Mutating a nanobody against a HigA family antitoxin

The target is a HigA family addiction module antitoxin from unclassified Caudoviricetes, possibly a single domain of it.

Target sequence: MEIKHAGQLLKEKCEELKISGYSLAKDIGVSNSTITRLFNLETKMTCELALKLESCQKLKLKANTWMKYQVNYDIYCLREVQVKNTNKNN

Starting nanobody, numbered sequentially along the chain rather than by an antibody scheme: QVQLVETGGGLVQAGGSLRLSCATSGFINGNNLMGWYRQAPGKERELVASITYSGYSAYADSVKGRFTISRDNAKNTISLEMNSLKPDDTAVYYCNIRNVLNRGETNWGQGTQVTVSS

This is the structural model for those sequences.
Amino acid sequence: MEIKHAGQLLKEKCEELKISGYSLAKDIGVSNSTITRLFNLETKMTCELALKLESCQKLKLKANTWMKYQVNYDIYCLREVQVKNTNKNN
Amino acid sequence: QVQLVETGGGLVQAGGSLRLSCATSGFINGNNLMGWYRQAPGKERELVASITYSGYSAYADSVKGRFTISRDNAKNTISLEMNSLKPDDTAVYYCNIRNVLNRGETNWGQGTQVTVSS
């Protein structure tokens, strides 16, 4: 599975399908800022939002898929934040 | 291209405190890993502290419990609060931002000198 923040995946899907963030927010019943922050990777995908996105017939992705991307990304970032004594400028 | 400017360095006596700040020209987001490095004369640059956009942080053993990294995503700033400073902390401190998915996308500040006198 490609390592990707779920907000980045959502942004790419919306661009591919020509769905604006405003339109998406109205469709699933969330504020515009909820979608904007997620597109900008300022917040994480949540189970609640993933379920709302699953209800969007245009996206055709299950809540578990959204969460799988987010969890894999979060774990990757946590591993990258670790301070290592063995690196050679990586 | 993101530009980074460090401030807050200076001369301080052992046991003292300093707060370093790093202003960025670009927005900090979830793809960014931020950090502070330091380099003492004749030594290699070493990672001091790292922080994710979501706020999870890690520290070098030599600074744990004394230093705190933080970020203010709204102001696009990264800070390093340094307490209980020791002469061994004397170094040039560099702010760093990189893409977590592409380590080649790494940006450095020009550095700020921290000098701890006994």
């Amino acid at each position: 599975m490609e390592i990707k923040h779920a907000g980045q995946l959502l942004k790419e899907k919306c661009e591919e399908l020509k769905i604006s963030g405003y339109s998406l927010a109205k469709d699933i019943g969330v504020s515009n800022s909820t979608i904007t922050r997620l597109f900008n990777l300022e917040t994480k995908m949540t189970c609640e939002l993933a379920l709302k996105l699953e209800s969007c017939q245009k996206l055709k992705l299950k809540a578990n898929t959204w969460m799988k991307y987010q969890v894999n990304y979060d774990i990757y970032c946590l591993r990258e934040v670790q301070v290592k004594n063995t690196n050679k400028n990586n | 291209q993101v530009q980074l400017v460090e401030t807050g360095g200076g001369l301080v006596q052992a046991g003292g405190s300093l707060r370093l700040s790093c202003a960025t020209s670009g927005f900090i987001n979830g793809n960014n890993l931020m950090g502070w490095y330091r380099q003492a004369p004749g030594k290699e640059r070493e990672l001091v502290a790292s922080i994710t956009y979501s706020g999870y942080s890690a520290y070098a053993d030599s600074v744990k419990g004394r230093f705190t990294i933080s970020r203010d995503n709204a102001k696009n700033t990264i800070s390093l609060e340094m307490n209980s400073l020791k002469p061994d902390d004397t170094a040039v401190y560099y702010c760093n931002i990189r893409n977590v998915l592409n380590r080649g996308e790494t940006n450095w500040g020009q550095g700020t000198q921290v000098t701890v006198s006994s």

All structures and binding changes here are computed predictions, not measurements.

Trial 1. Q: Binder Ala58, in CDR2, rests against target Val81. Judge the Ala58Gly variant: does predicted binding drop? A: No, it climbs, and the variant becomes the running best, the base for further mutations. Gly58 only grazes target Val81 and Val83, while binder Val100 gains contact with target Glu80. Removing the methyl group may let the binder settle more comfortably against this stretch of the target.

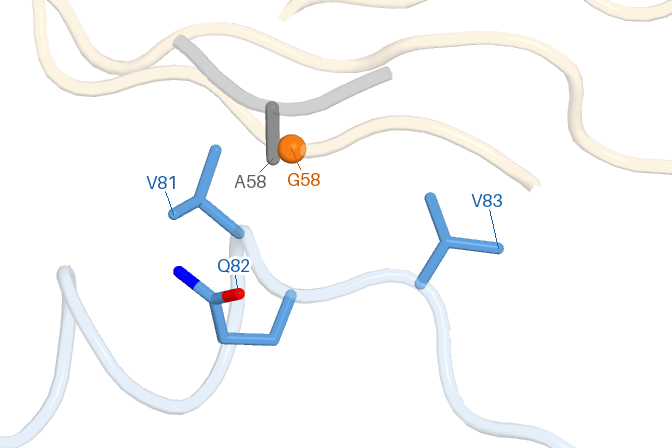
Ala58Gly beside target Val81, Gln82 and Val83, with the old side chain in gray, the new in orange and target residues in blue. In every panel, a dashed line is a polar contact in that particular model; the text goes by what most predictions agree on, which may be fewer bonds.

Trial 2. Q: Binder Tyr53, in CDR2, lies against Glu42 in a target loop. How does Tyr53Gln look for binding? A: Poor; predicted binding deteriorates, and Tyr53 stays. Gln53 hydrogen-bonds to the Glu42 backbone, but binder Val100 loses contact with target Tyr73. The new bond probably fails to replace the broad surface of an aromatic ring.

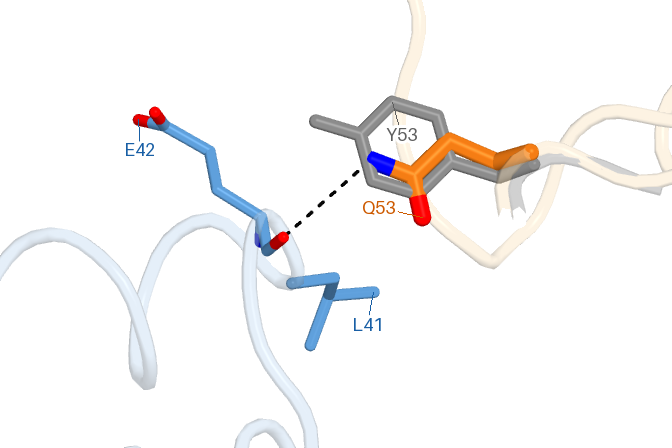
Tyr53Gln with target Leu41 and Glu42.

Trial 3. Q: Binder Arg98, in CDR3, forms a salt bridge with Glu80 on a target helix. Good or bad for predicted binding: Arg98Gly? A: Bad, so the arginine is kept. Gly98 makes no lasting contact with the target. Binder Asn31 also slips off target Leu41, and binder Val100 off Glu80. The likely cost is the lost charge pair, perhaps along with support for neighbouring contacts.

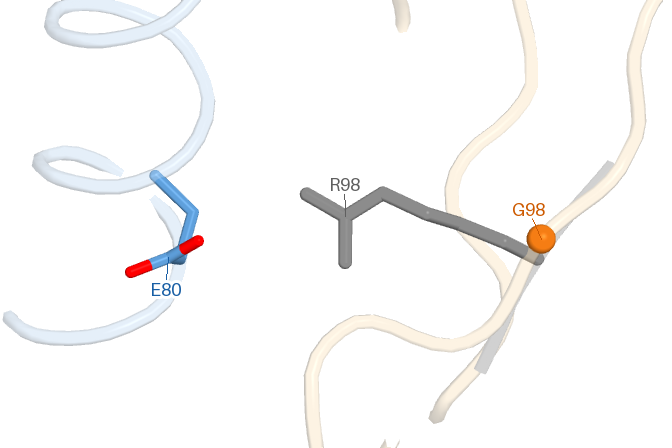
Arg98Gly with target Glu80.

Trial 4. Q: The backbone of binder Gly30, in CDR1, hydrogen-bonds to the backbone of target Leu41 and to target Tyr73. Characterise the effect of Gly30Ala on binding. A: Favourable: predicted binding improves, and this becomes the running best. Ala30 keeps both bonds and adds nonpolar contact with Leu41, while the backbone of binder Asn31 gains a hydrogen bond to Tyr73. The methyl group probably fills a little space beside the leucine and may steady the loop.

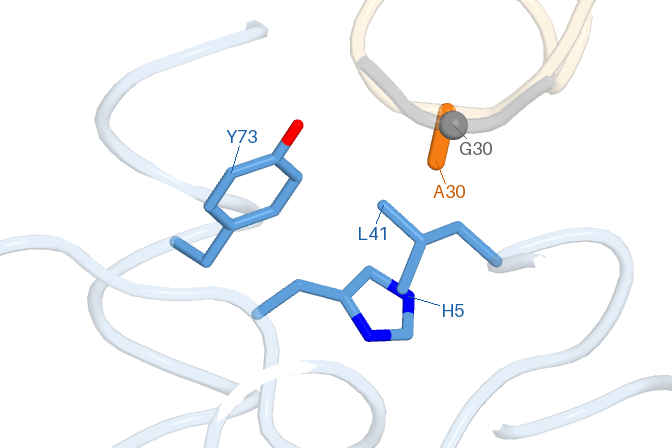
Gly30Ala with target His5, Leu41 and Tyr73.

Trial 5. Q: In the running best's CDR2, Ser50 hydrogen-bonds to the backbone of target Val81, Tyr56 leans on target Leu78, and Ser57 brushes target Val81 and Gln82. Judge Ser50Ile/Tyr56Asn/Ser57Asp: does predicted binding drop? A: Yes, and the set is discarded. Ile50 touches Val81 without the hydrogen bond, Asn56 still meets Leu78, and Asp57 skims Val81. Binder Leu33 loses its contact with Val81. A poorer fit around that valine is plausible, but no single mutation can be blamed.

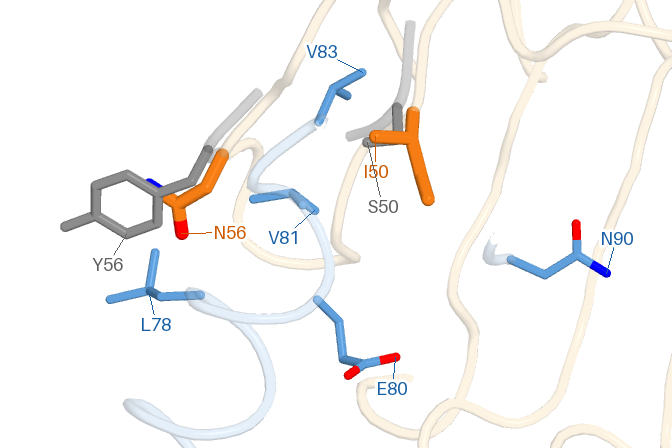
Ser50Ile and Tyr56Asn with target Leu78, Glu80, Val81 and Val83.

Trial 6. Q: Binder Ser54, in CDR2, makes only glancing contact with Lys44 in a target loop. How does Ser54Thr look for binding? A: Poor; binding is predicted to weaken, and the running best stands. Thr54 has no consistent contact with the target. So small a change in contacts does not readily explain the result.

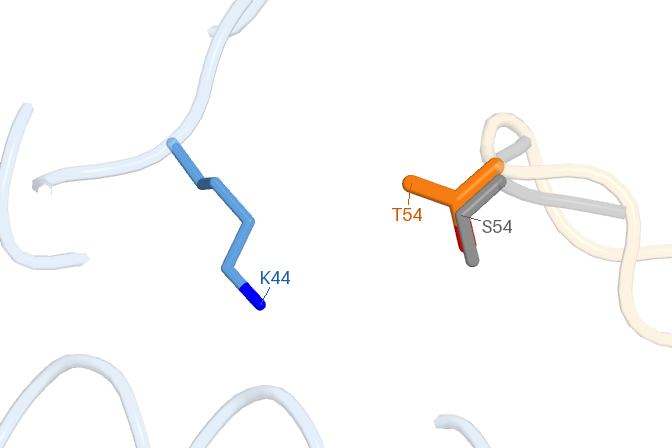
Ser54Thr with target Lys44.

Trial 7. Q: Binder Leu33, in CDR1, sits against target Glu80 and Val81. In CDR2, Tyr53 contacts target Glu42, and Gly58 grazes target Val81 and Val83. Good or bad for predicted binding: Leu33Pro/Tyr53Phe/Gly58Ser? A: Very bad, and none is kept. The binder can no longer be placed reliably, so there are no new contacts to read. Proline could distort the backbone, or serine could crowd the valines, but the three mutations cannot be separated.

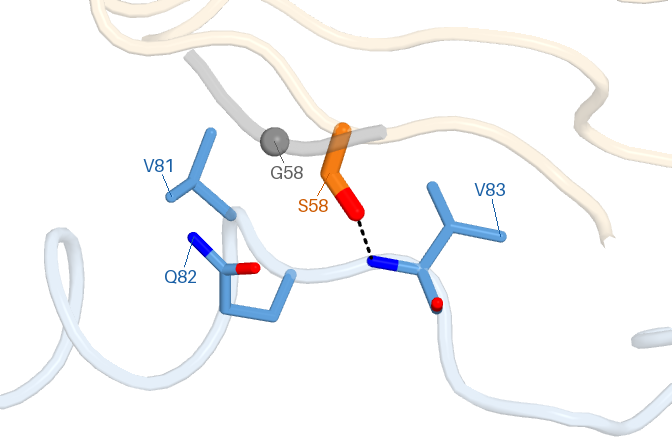
Gly58Ser with target Val81, Gln82 and Val83.

Trial 8. Q: Binder Ser50 bonds to the backbone of target Val81, Ser54 brushes target Lys44, and Tyr56 rests on target Leu78. Characterise the effect of Ser50Tyr/Ser54Gly/Tyr56Met on binding. A: Strongly unfavourable: predicted binding suffers badly, and the set is dropped. No dependable arrangement of the complex emerges. A large ring in place of Ser50 is one suspect, although this trial does not isolate it.

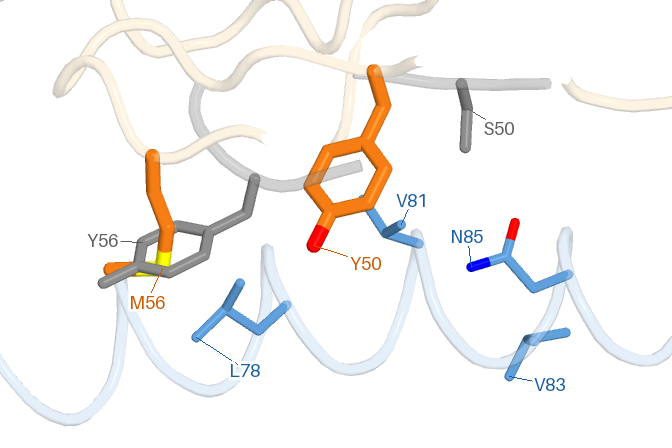
Ser50Tyr and Tyr56Met with target Leu78, Val81, Val83 and Asn85.

Trial 9. Q: Binder Ser50 offers its hydroxyl to the backbone of target Val81. Judge Ser50Phe alone: does predicted binding drop? A: Yes, steeply, so Ser50 stays. The binder's position is again uncertain. Phenylalanine cannot make the serine's hydrogen bond and is probably too bulky here. This also suggests that tyrosine at position 50 could have been enough to spoil trial 8.

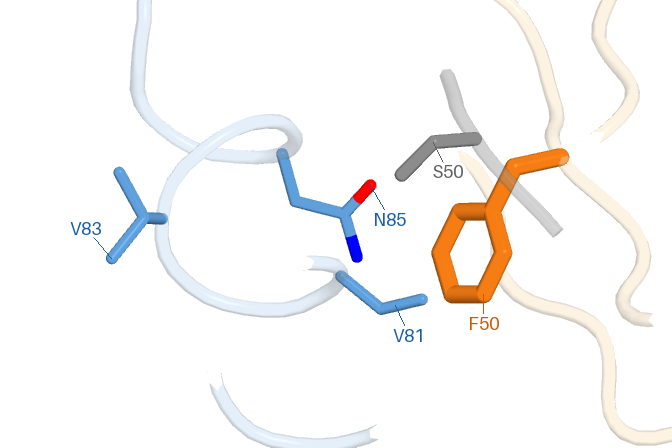
Ser50Phe with target Val81, Val83 and Asn85.

Trial 10. Q: Binder Asn31, in CDR1, touches target Leu41 and hydrogen-bonds to target Tyr73 through both backbone and side chain. Binder Ser54 skims target Lys44, and Tyr56 lies on target Leu78. How does Asn31Ser/Ser54Thr/Tyr56Glu look for binding? A: Promising: predicted binding improves, and all three enter the running best. Thr54 now sits against Lys44, and Glu56 keeps contact with Leu78. Yet Ser31 only grazes Leu41 and Tyr73, and binder Val100 loses its contacts with target Tyr73 and Glu80 and its backbone bond to target Tyr76. The contacts do not explain the gain. Ser54Thr was unfavourable alone, so either its effect depends on context or the other mutations outweigh it.

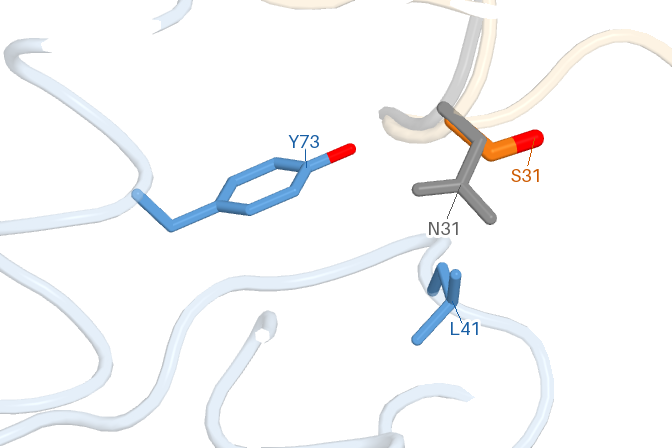
Asn31Ser with target Leu41 and Tyr73.

Trial 11. Q: Binder Leu33 presses against target Glu80 and Val81, while Ser57 lightly touches target Val81 and Gln82. Good or bad for predicted binding: Leu33Gln/Ser57Arg? A: Very bad, and both are discarded. The prediction yields no trustworthy placement of the binder. Glutamine may be too polar to cover Val81, or arginine may be hard to accommodate; either or both could be responsible.

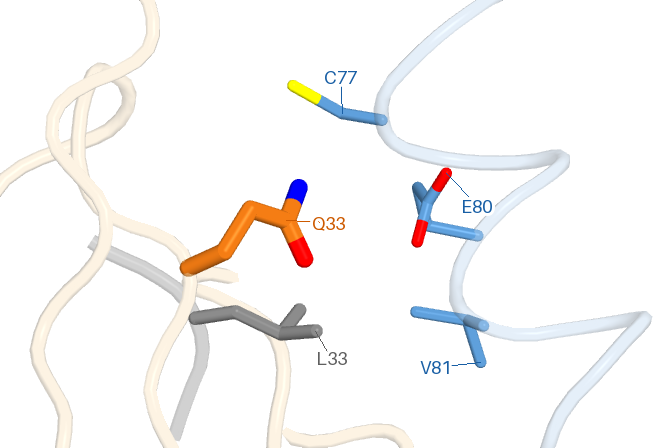
Leu33Gln with target Cys77, Glu80 and Val81.

Trial 12. Q: Binder Ser57 has only faint contact with target Val81 and Gln82. Characterise the effect of Ser57Gly on binding. A: Strongly unfavourable: predicted binding falls sharply, and Ser57 is retained. Gly57 still skims Val81, and binder Ser50 even gains close contact with that valine. These contacts do not account for so large a loss. The serine may help hold CDR2 in shape, a role that flexible glycine would fill poorly.

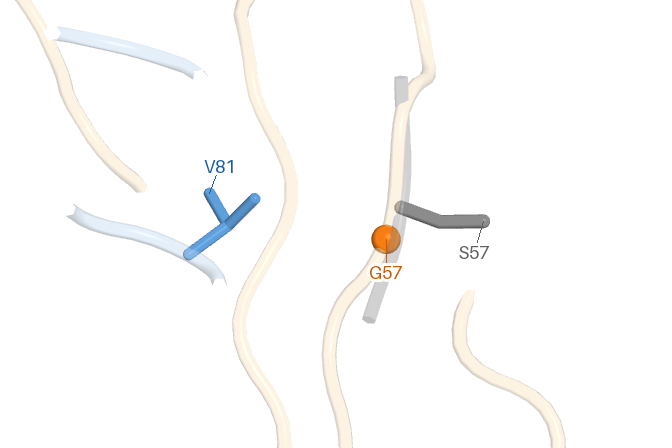
Ser57Gly with target Val81.

Trial 13. Q: Binder Ser50 holds its hydrogen bond to the backbone of target Val81. Judge the Ser50Gly variant: does predicted binding drop? A: Yes, heavily, and the running best is unchanged. Gly50 hardly reaches Val81. Binder Phe27, Leu33 and Ala60 pick up target Glu42, Cys77 and Val83, respectively. In CDR3, however, Val100 leaves target Cys77, and Leu101 leaves target Ile3 and Tyr73. Since both shrinking and enlarging residue 50 fare badly, the serine's hydrogen bond and particular size probably help seat the binder.

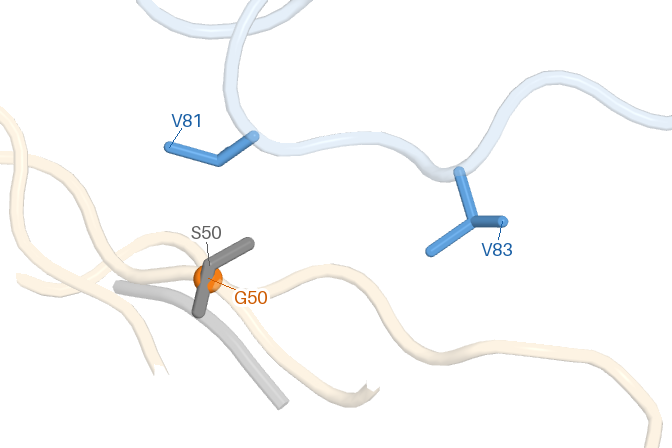
Ser50Gly with target Val81 and Val83.

Trial 14. Q: Binder Tyr59, in CDR2, brushes target Val83, and Arg103, in CDR3, forms a salt bridge with target Glu80. How does Tyr59Lys/Arg103Glu look for binding? A: Poor; predicted binding deteriorates, and neither is kept. Lys59 just reaches target Asn85, while Glu103 places a negative charge near Glu80. Trading attraction for repulsion is the likeliest cause, though Tyr59Lys may contribute.

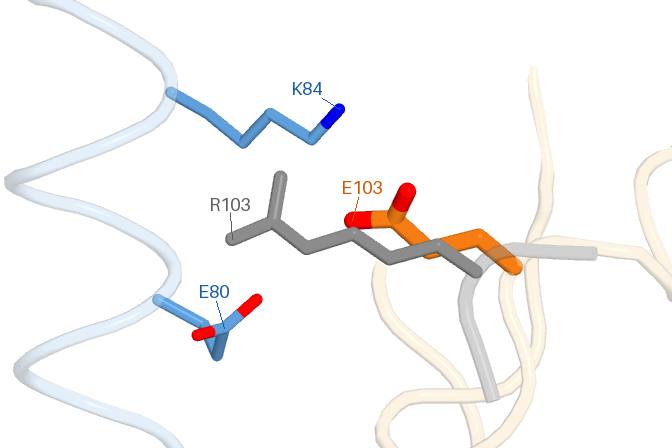
Arg103Glu with target Glu80 and Lys84.

Trial 15. Q: Binder Gly58 passes close to target Val81 and Val83, with little contact. Good or bad for predicted binding: Gly58Thr? A: Very bad, so glycine remains. The complex has no reliable predicted arrangement. Threonine's branched side chain probably lacks room, a reading that fits both the advantage of glycine over alanine and the poor showing of the variant containing Ser58.

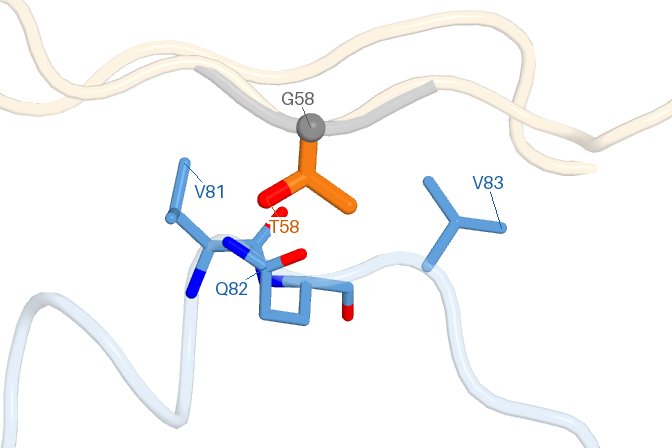
Gly58Thr, overlaid on the earlier design's pose, with target Val81, Gln82 and Val83.

Trial 16. Q: Binder Asn29, in CDR1, hydrogen-bonds to the backbone of target Asn40 and rests on target Leu41. In CDR2, Ser50 bonds to the backbone of target Val81, and Ile51 grazes that valine. Characterise the effect of Asn29Phe/Ser50Asn/Ile51Val on binding. A: Strongly unfavourable: predicted binding suffers greatly, and the set is dropped. Phe29 merely brushes Asn40, Asn50 touches Val81 without bonding to it, and Val51 still grazes it. Binder Val100 loses target Tyr76, and Leu101 loses target Tyr73. The missing hydrogen bonds to the target backbone are a plausible cause, but blame cannot be divided.

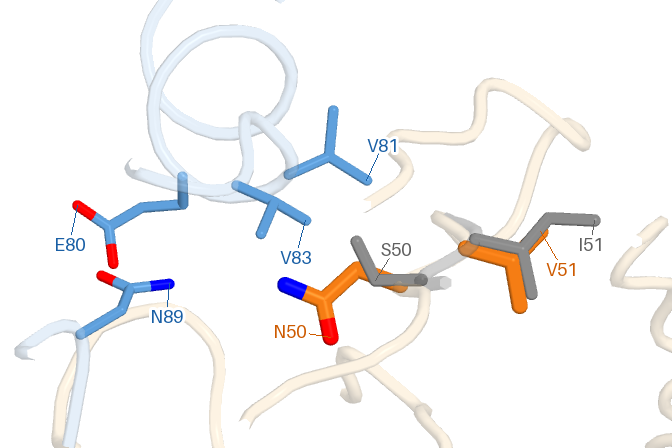
Ser50Asn and Ile51Val with target Glu80, Val81 and Val83.

Trial 17. Q: In the binder's CDR2, Thr52 contacts target Cys77 and Val81, and Thr54 sits against target Lys44. Judge Thr52Leu/Thr54Trp: does predicted binding drop? A: No, it climbs, and the pair joins the running best. Leu52 keeps Cys77 and Val81 and adds target Leu78, while Trp54 spans target Thr43 and Lys44. Binder Val100 trades target Tyr76 for Tyr73. Leucine plausibly suits the nonpolar helix face, and tryptophan may cover more of the loop, but neither can be credited alone.

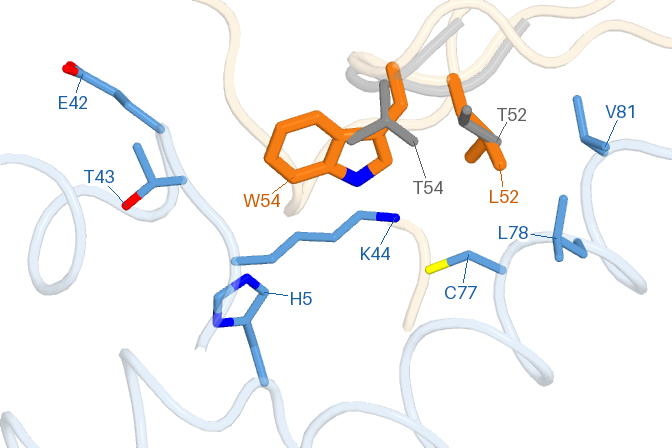
Thr52Leu and Thr54Trp with target Thr43, Lys44, Cys77, Leu78 and Val81.

The overall best is the trial 17 design, which carries Gly30Ala/Asn31Ser/Thr52Leu/Ser54Trp/Tyr56Glu/Ala58Gly relative to the start. It is predicted to bind far better than the starting nanobody, and its interface is modelled with confidence.

Final sequence: QVQLVETGGGLVQAGGSLRLSCATSGFINASNLMGWYRQAPGKERELVASILYWGESGYADSVKGRFTISRDNAKNTISLEMNSLKPDDTAVYYCNIRNVLNRGETNWGQGTQVTVSS

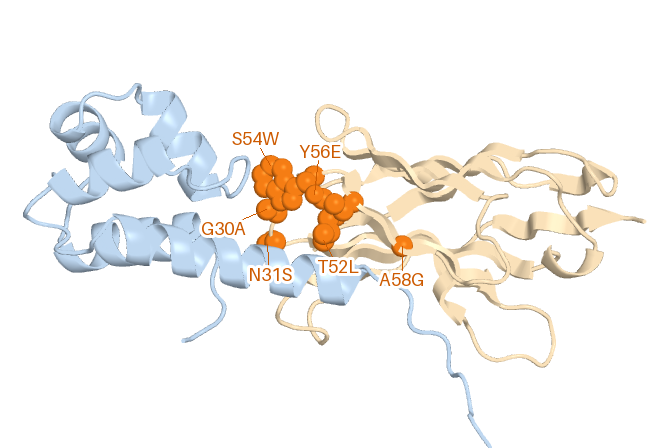
The whole final complex, with the target in pale blue, the binder in pale orange and side chains that differ from the start as orange spheres.

For this target, the predictions favour nonpolar cover along the helix running from Tyr73 to Val81. Binder Leu33, Leu52, Val100 and Leu101 supply it, with Leu101 also reaching target Ile3 and framework Leu47 meeting target Val83. Target Glu80 is best met by positive charge, here from binder Arg98 and Arg103. Near target Val81, the predictions prefer the small, hydrogen-bonding serine at binder position 50, serine at 57 and glycine at 58.

Along target Asn40 to Lys44, they favour binder Ala30 with its backbone hydrogen bonds intact, and tyrosine over glutamine at 53. Binder Asn29 and Trp54 also contact this stretch, though neither is tested alone. Position 56 seems more tolerant, since both tyrosine and glutamate rest on target Leu78 in improved designs. The predictions argue against replacing binder Ser50, adding bulk at 58, putting glycine at 57, or removing or reversing the positive charges that face target Glu80.